# A minibinder against an Actinomycetes core-binding domain protein

The starting design was a 71-residue helical minibinder, modelled with its first helix lying against a core-binding (CB) domain-containing protein from Actinomycetes. All structures and binding outcomes described here were computed rather than measured.

Target sequence: MQLLNLDKITLGMPGAWAGFLRDWDRTLRAGNYPETTRYNYLLAVAQLARYLGDRGPGGEEGTQDPVNVTKPQIEAFQAWMISSRSASTAVNKHKAMQQFFKWLAVDEGEIDRSPMEHVKQPRTSQKL

Starting design: MRRLTKEEAREVRRLRGRARRFRFDGVQTQAEYDAGNVRLAELFAIRGWTYDPDNPALLDGFVAFVRAEEA

The two are predicted to dock like this:
């Protein structure tokens, strides 16, 4: 069984979220990204989608459609990941989100500007 | 023939992605897909191209052509 199971990753998502993640995986495959990278990227963005579906801080804007995700929503998810997991994990999610929203803005033309544009990467210099 | 505006170029990329997601995932309705194809035909015609919804490679080619003109 493959590591990346996109049906499992997208299970229960709003249709727009699932559709964009499936399309992004096709783009990543075309760019010859290894399965481990695609898995980590897709899972991270799926976790953002699930976090927003659980009514995370920052409002409801991106809950149904990634084109409506806002900077406060991303920052809330990032803070939640730091507190519930680790700053290192949050750094990995930040990288994935940065790539996804760049793709959505630059390649897909669905948004004018990435909501990640001014989101700072989590600090990890004080890992203790 | 005039070039596409930046907004029209973004619209082509957006409609390509939506058409792809309709074909692979069924995300938008048939009516929305049909309207998108009409609009793509209009945008293609600005540059003298003829849109064929059954040929995705043609749409990819047009997107690349328009992006080259933006540079």
């Amino acid at each position: 069984m493959q590591l990346l199971n996109l049906d499992k990753i997208t299970l229960g998502m709003p249709g727009a979220w699932a559709g964009f993640l499936r399309d992004w995986d096709r783009t990543l495959r075309a760019g010859n990204y290894p399965e481990t990278t695609r898995y980590n990227y897709l899972l991270a963005v799926a976790q953002l989608a699930r976090y927003l579906g659980d009514r995370g801080p920052g409002g409801e804007e991106g809950t149904q459609d990634p084109v409506n995700v806002t900077k406060p929503q991303i920052e809330a998810f990032q803070a939640w990941m730091i507190s519930s997991r680790s700053a290192s994990t949050a750094v990995n999610k930040h990288k994935a989100m940065q790539q996804f929203f760049k793709w959505l803005a630059v390649d897909e033309g669905e948004i004018d500007r990435s909501p990640m544009e001014h989101v700072k990467q989590p600090r990890t210099s004080q890992k203790l | 023939m005039r070039r596409l505006t930046k907004e029209e170029a973004r619209e082509v990329r957006r409609l390509r992605g939506r058409a792809r997601r309709f074909r692979f995932d069924g995300v938008q309705t048939q009516a929305e897909y049909d309207a998108g194809n009409v609009r793509l035909a209009e945008l293609f015609a600005i540059r003298g191209w003829t849109y064929d919804p059954d040929n995705p490679a043609l749409l990819d080619g047009f997107v690349a052509f328009v992006r080259a003109e933006e540079a």

The interface was largely a meeting of binder arginines and target acids. On helix 1, R20 and R21 formed salt bridges with target D23 and E108, while R18 and R21 paired with target E110. Binder R10, R13 and R14, with R67 from helix 3, hydrogen-bonded to the target backbone between V106 and G109. Near the end of helix 1, binder F24 and D25 met target R26.

## The end of helix 1 and the adjoining loop

The binder carrying D25Y was predicted to outperform the starting design. The aspartate had rested against target R22 and formed a salt bridge with R26, whereas the tyrosine lay across target G19 and R22 and hydrogen-bonded to D23. Binder R20 shifted from target E108 toward R26, which binder F24 no longer touched. Covering the exposed glycine with a ring plausibly outweighed the lost charge pairs, and this variant became the working design.

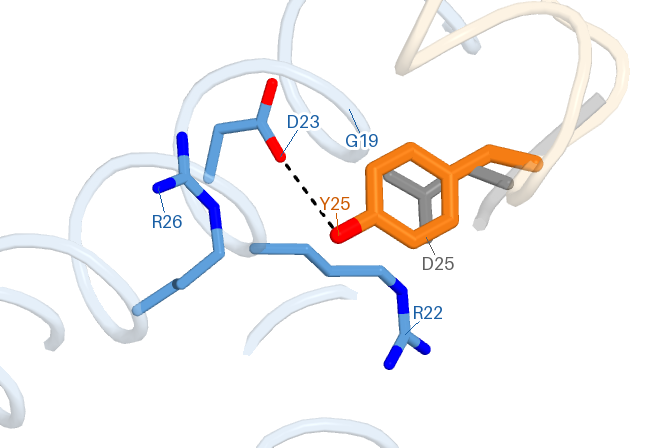
D25Y beside target G19, R22, D23 and R26, with the old side chain gray, the new one orange and target residues blue. Each close-up shows one of several predicted models, with close polar atoms joined by dashes; only those that persist from model to model count as bonds in the text.

Once V27N was added, binding was expected to decrease. The loop valine had leaned on target G15, and the variant could not be placed reliably, perhaps because a small nonpolar contact was lost.

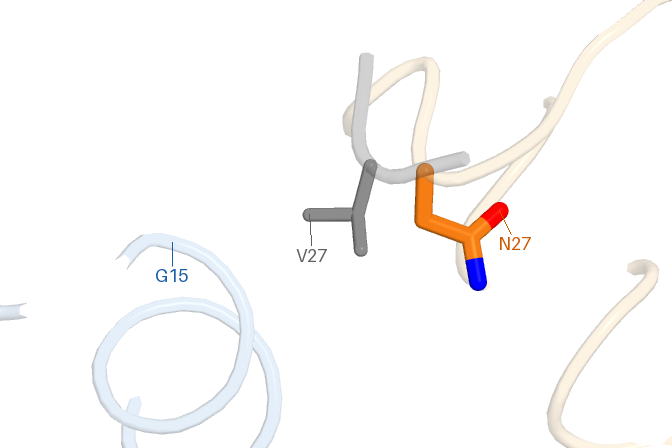
V27N beside target G15.

With Y25E/Q28G, the binder likely ranked below the working design. No dependable pose emerged. Glutamate removed the ring and put a negative charge near target D23, while binder Q28 had no stable contact to lose, but the effects could not be separated.

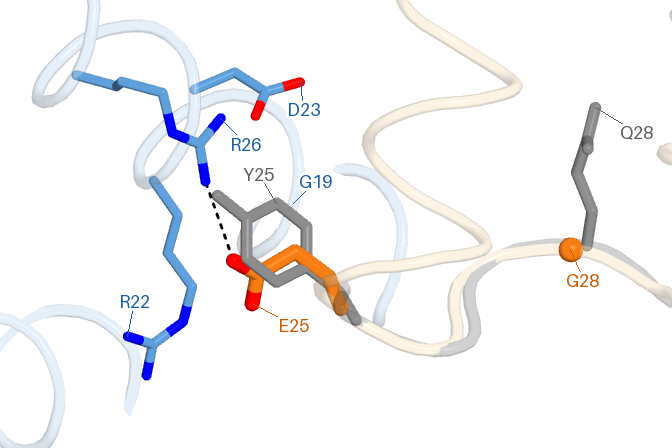
Y25E/Q28G with target G19, R22, D23 and R26.

The R16Q/Y25P variant looked like a worse binder in the predictions, and its placement was uncertain. Binder R16 had made no consistent contact. Proline eliminated the tyrosine's interactions and may also have distorted the end of the helix.

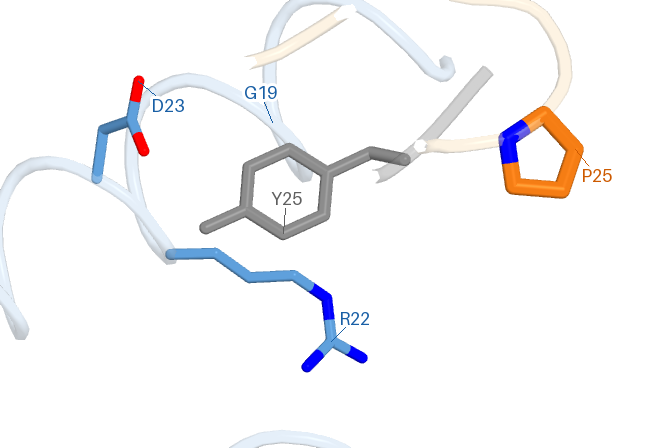
Y25P, overlaid on the earlier pose, with target G19, R22 and D23.

## The arginine face of helix 1

The computed call for R18K/R21H was a large loss, with no reliable pose. Binder R18 had paired with target E110, and binder R21 had lain against target G19, F20 and D23 while bridging D23, E108 and E110. A short, mostly neutral histidine probably could not span these acids.

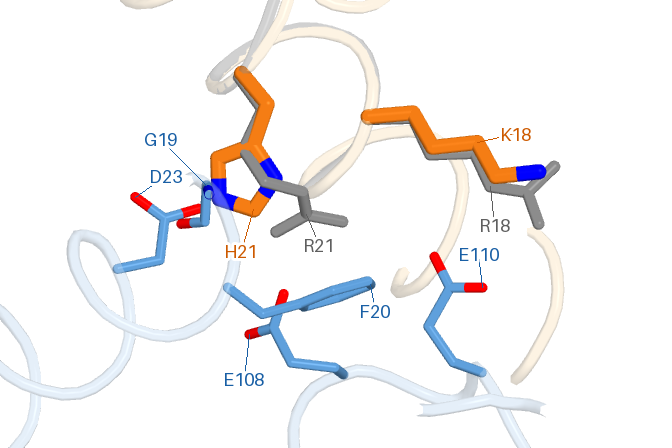
R18K/R21H, overlaid on the earlier pose, with target G19, F20, D23, E108 and E110.

The binder carrying R10P/R20H was predicted to outperform the working design. Position 10 exchanged a salt bridge with target D112 for glancing contact with E108 and G109. Binder R20 had paired with target D23 but stood close to the positive R26. Histidine hydrogen-bonded to the former and still rested on the latter, presumably with less repulsion, and binder Y25 gained packing against target D23. Both mutations were carried forward.

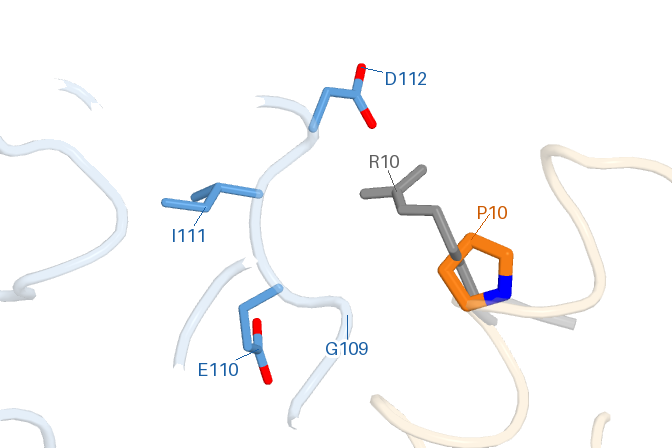
R10P with target G109, E110, I111 and D112.

Once R21L was introduced, binding was expected to fall sharply, and no convincing complex formed. Leucine could offer nonpolar surface to target G19 and F20 but no salt bridges, suggesting that the arginine's charge and reach mattered.

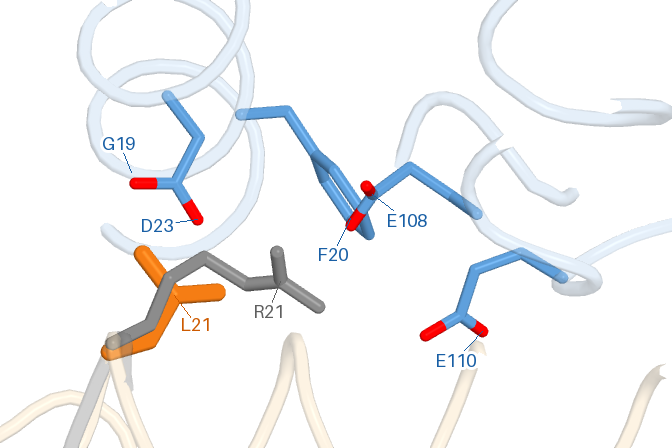
R21L, overlaid on the earlier pose, with target G19, F20, D23, E108 and E110.

With R18N/R21L, the binder likely ranked far below the working design. This variant also gave up the salt bridge from binder R18 to target E110, and its pose was unresolved. Since R21L alone was so damaging, little could be inferred about position 18.

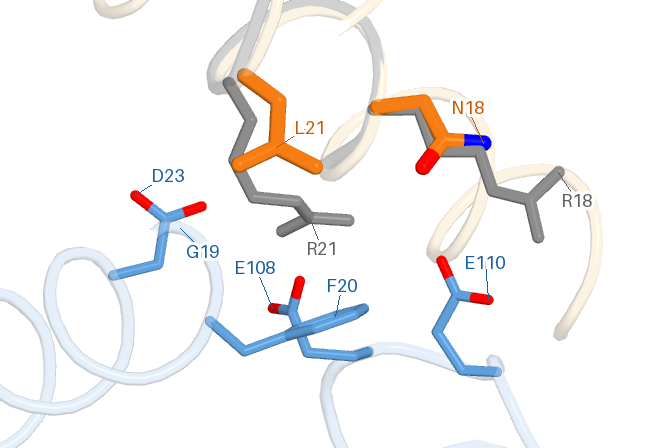
R18N/R21L, overlaid on the earlier pose, with target G19, F20, D23, E108 and E110.

The R18K/R21E variant looked far worse in the predictions and could not be placed with confidence. Lysine preserved the charge at position 18, but glutamate would have faced target D23, E108 and E110, probably turning attraction into repulsion.

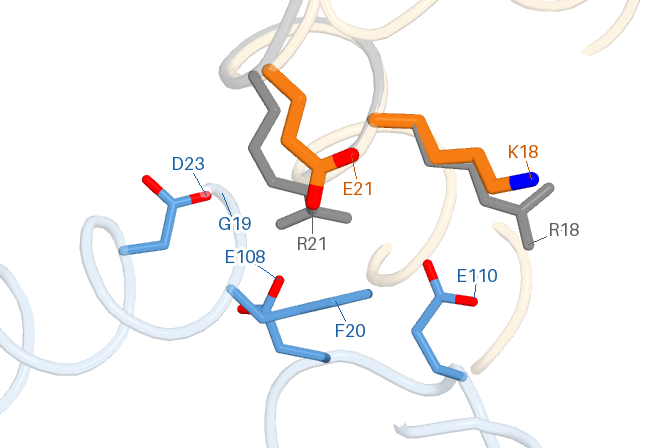
R18K/R21E, overlaid on the earlier pose, with target G19, F20, D23, E108 and E110.

The computed call for R13K was a large loss. Lysine kept the hydrogen bond to the backbone of target V106 but no longer lay against D107, whose backbone gained a hydrogen bond from binder R67. Arginine's flat guanidinium group may have fitted better, although these modest changes hardly explained so large an effect.

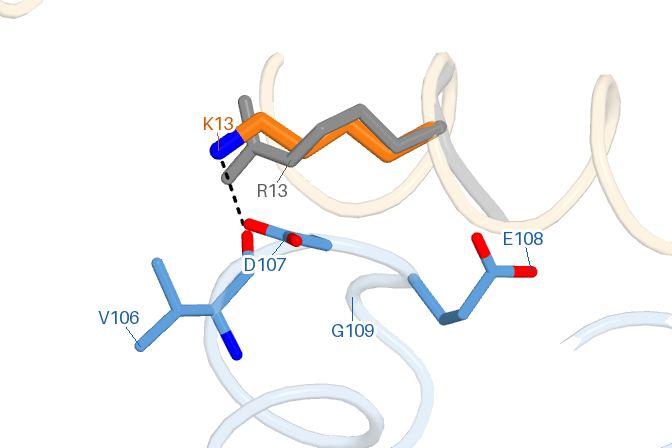
R13K with target V106, D107, E108 and G109.

## The margins of the interface

The binder carrying V27N, now alongside P10 and H20, was predicted to underperform the working design by a wide margin. No trustworthy pose was found. The valine had only grazed target G15 and G19, so lost contacts offered little explanation.

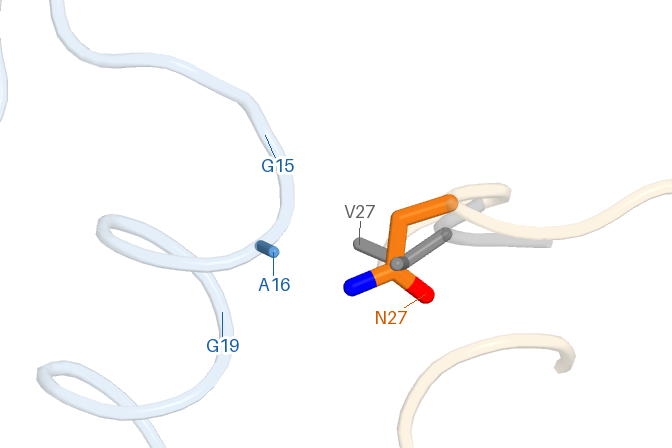
V27N, overlaid on the earlier pose, with target G15, A16 and G19.

Once R16A was made in helix 1, binding was expected to decrease. A faint contact with target D107 disappeared and binder Y25 lost its packing against target D23, although binder R67 gained a hydrogen bond to the D107 backbone. The arginine may have supplied some attraction to this acidic surface.

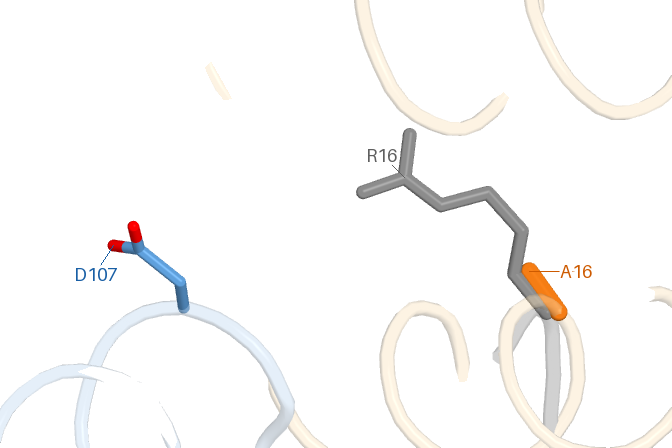
R16A beside target D107.

With R16N/R18K, the binder likely ranked far below the working design, and its position was uncertain. Binder R16 had brushed target D107, and binder R18 had paired with target E110. Weaker engagement of either acid could have contributed.

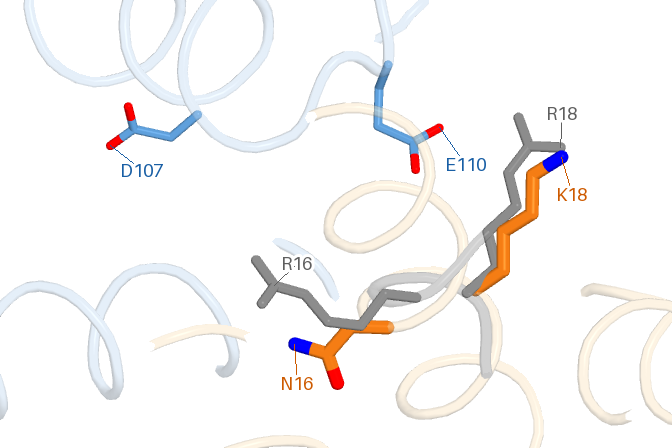
R16N/R18K with target D107 and E110.

The G61S variant looked neither better nor worse in the predictions and was not retained. This helix 3 position made no lasting target contact as either glycine or serine.

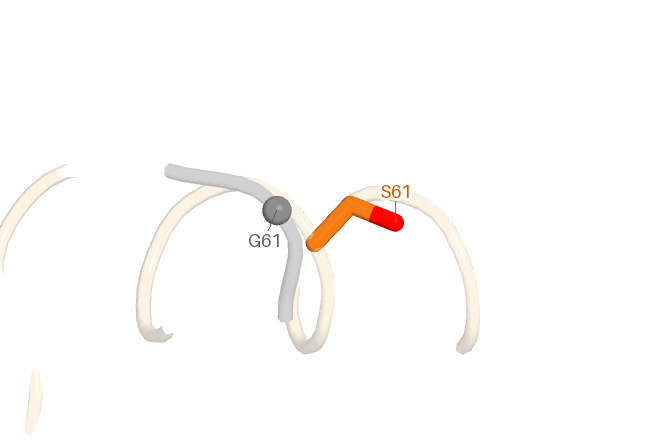
G61S, with no target residue close enough to draw.

The computed call for V27N/Q28G was a gain, and both mutations entered the working design. Where valine had skimmed the surface, asparagine hydrogen-bonded to the backbone of target G15, while position 28 remained without a stable contact. V27N alone had fared far worse in the same background, so glycine may have let the loop bend to accommodate the asparagine. Q28G was never tested alone, however.

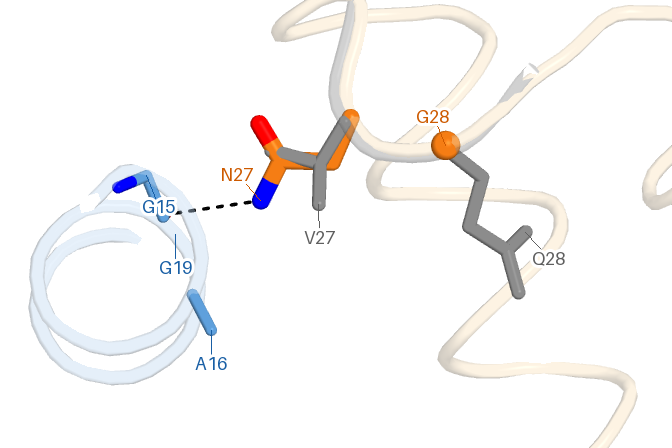
V27N/Q28G with target G15, A16 and G19.

## Around target D23 and R26

The binder carrying the reversion H20R was predicted to underperform the working design greatly, and it had no settled pose. Histidine had hydrogen-bonded to target D23 and rested against R26, where arginine probably restored a repulsion. This supported a contribution from R20H to the earlier gain with R10P/R20H.

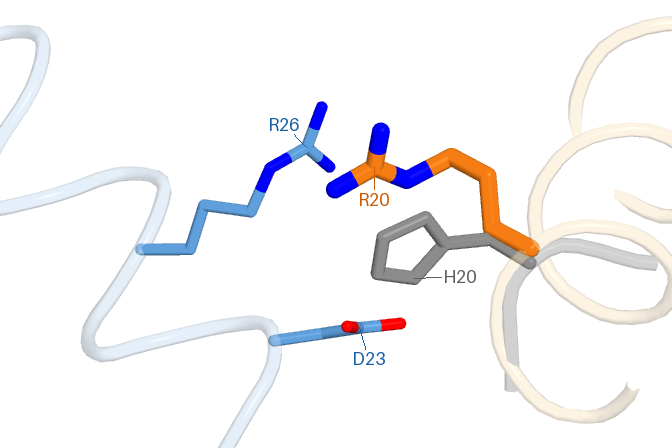
H20R, overlaid on the earlier pose, with target D23 and R26.

Once F24E was introduced in helix 1, binding was expected to increase, and the mutation was kept. Neither side chain touched the target consistently, so contacts did not explain the gain. Longer-range attraction to target R26 was one possibility.

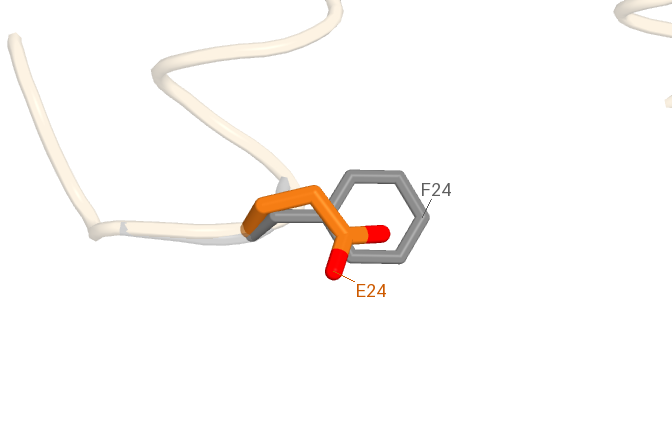
F24E, with no target residue close enough to draw.

With H20R/N27M, the binder likely ranked below the working design. Arginine replaced the histidine's hydrogen bonds to target D23 and R26 with salt bridges to D23 and E108, but again brought positive charge beside R26. Binder N27 had by then only brushed target G15 and G19. Methionine settled onto target G19 and F20, while binder R21 and Y25 lost their packing on that glycine. Repulsion, crowding or both may have outweighed the new contacts.

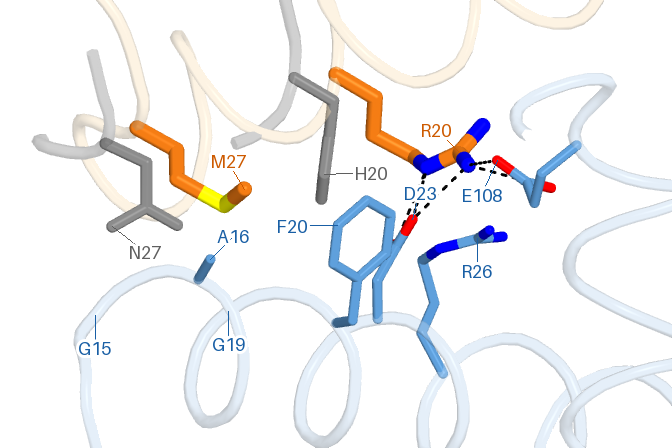
H20R/N27M with target G15, A16, G19, F20, D23, R26 and E108.

## The interface as a whole

The best design carried R10P/R20H/F24E/D25Y/V27N/Q28G. It was predicted to bind far better than the starting design, with a confidently modelled interface.

Final design: MRRLTKEEAPEVRRLRGRAHRFREYGNGTQAEYDAGNVRLAELFAIRGWTYDPDNPALLDGFVAFVRAEEA

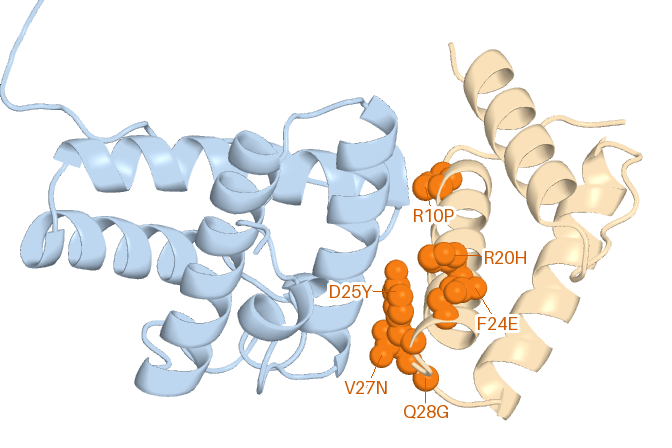
The final complex, with the target pale blue, the binder pale orange and side chains that differ from the start as orange spheres.

The predictions favored a binder helix presenting arginines to the target's acids and exposed backbone. Binder R21 spanned target D23, E108 and E110, and binder R13 engaged target V106 and D107, where even lysine was a poor substitute. Binder R14, R18 and R67 also held the target segment from V106 to E110, although none was mutated alone.

Beside target D23 and R26, the predictions preferred histidine at binder position 20, along with tyrosine at 25 to cover target G19 and R22. They also favored glutamate at 24, and asparagine at 27 only when glycine followed it. They disfavored replacing R13, R16, R21 or Y25 and returning arginine to position 20, even in a variant where it formed new salt bridges.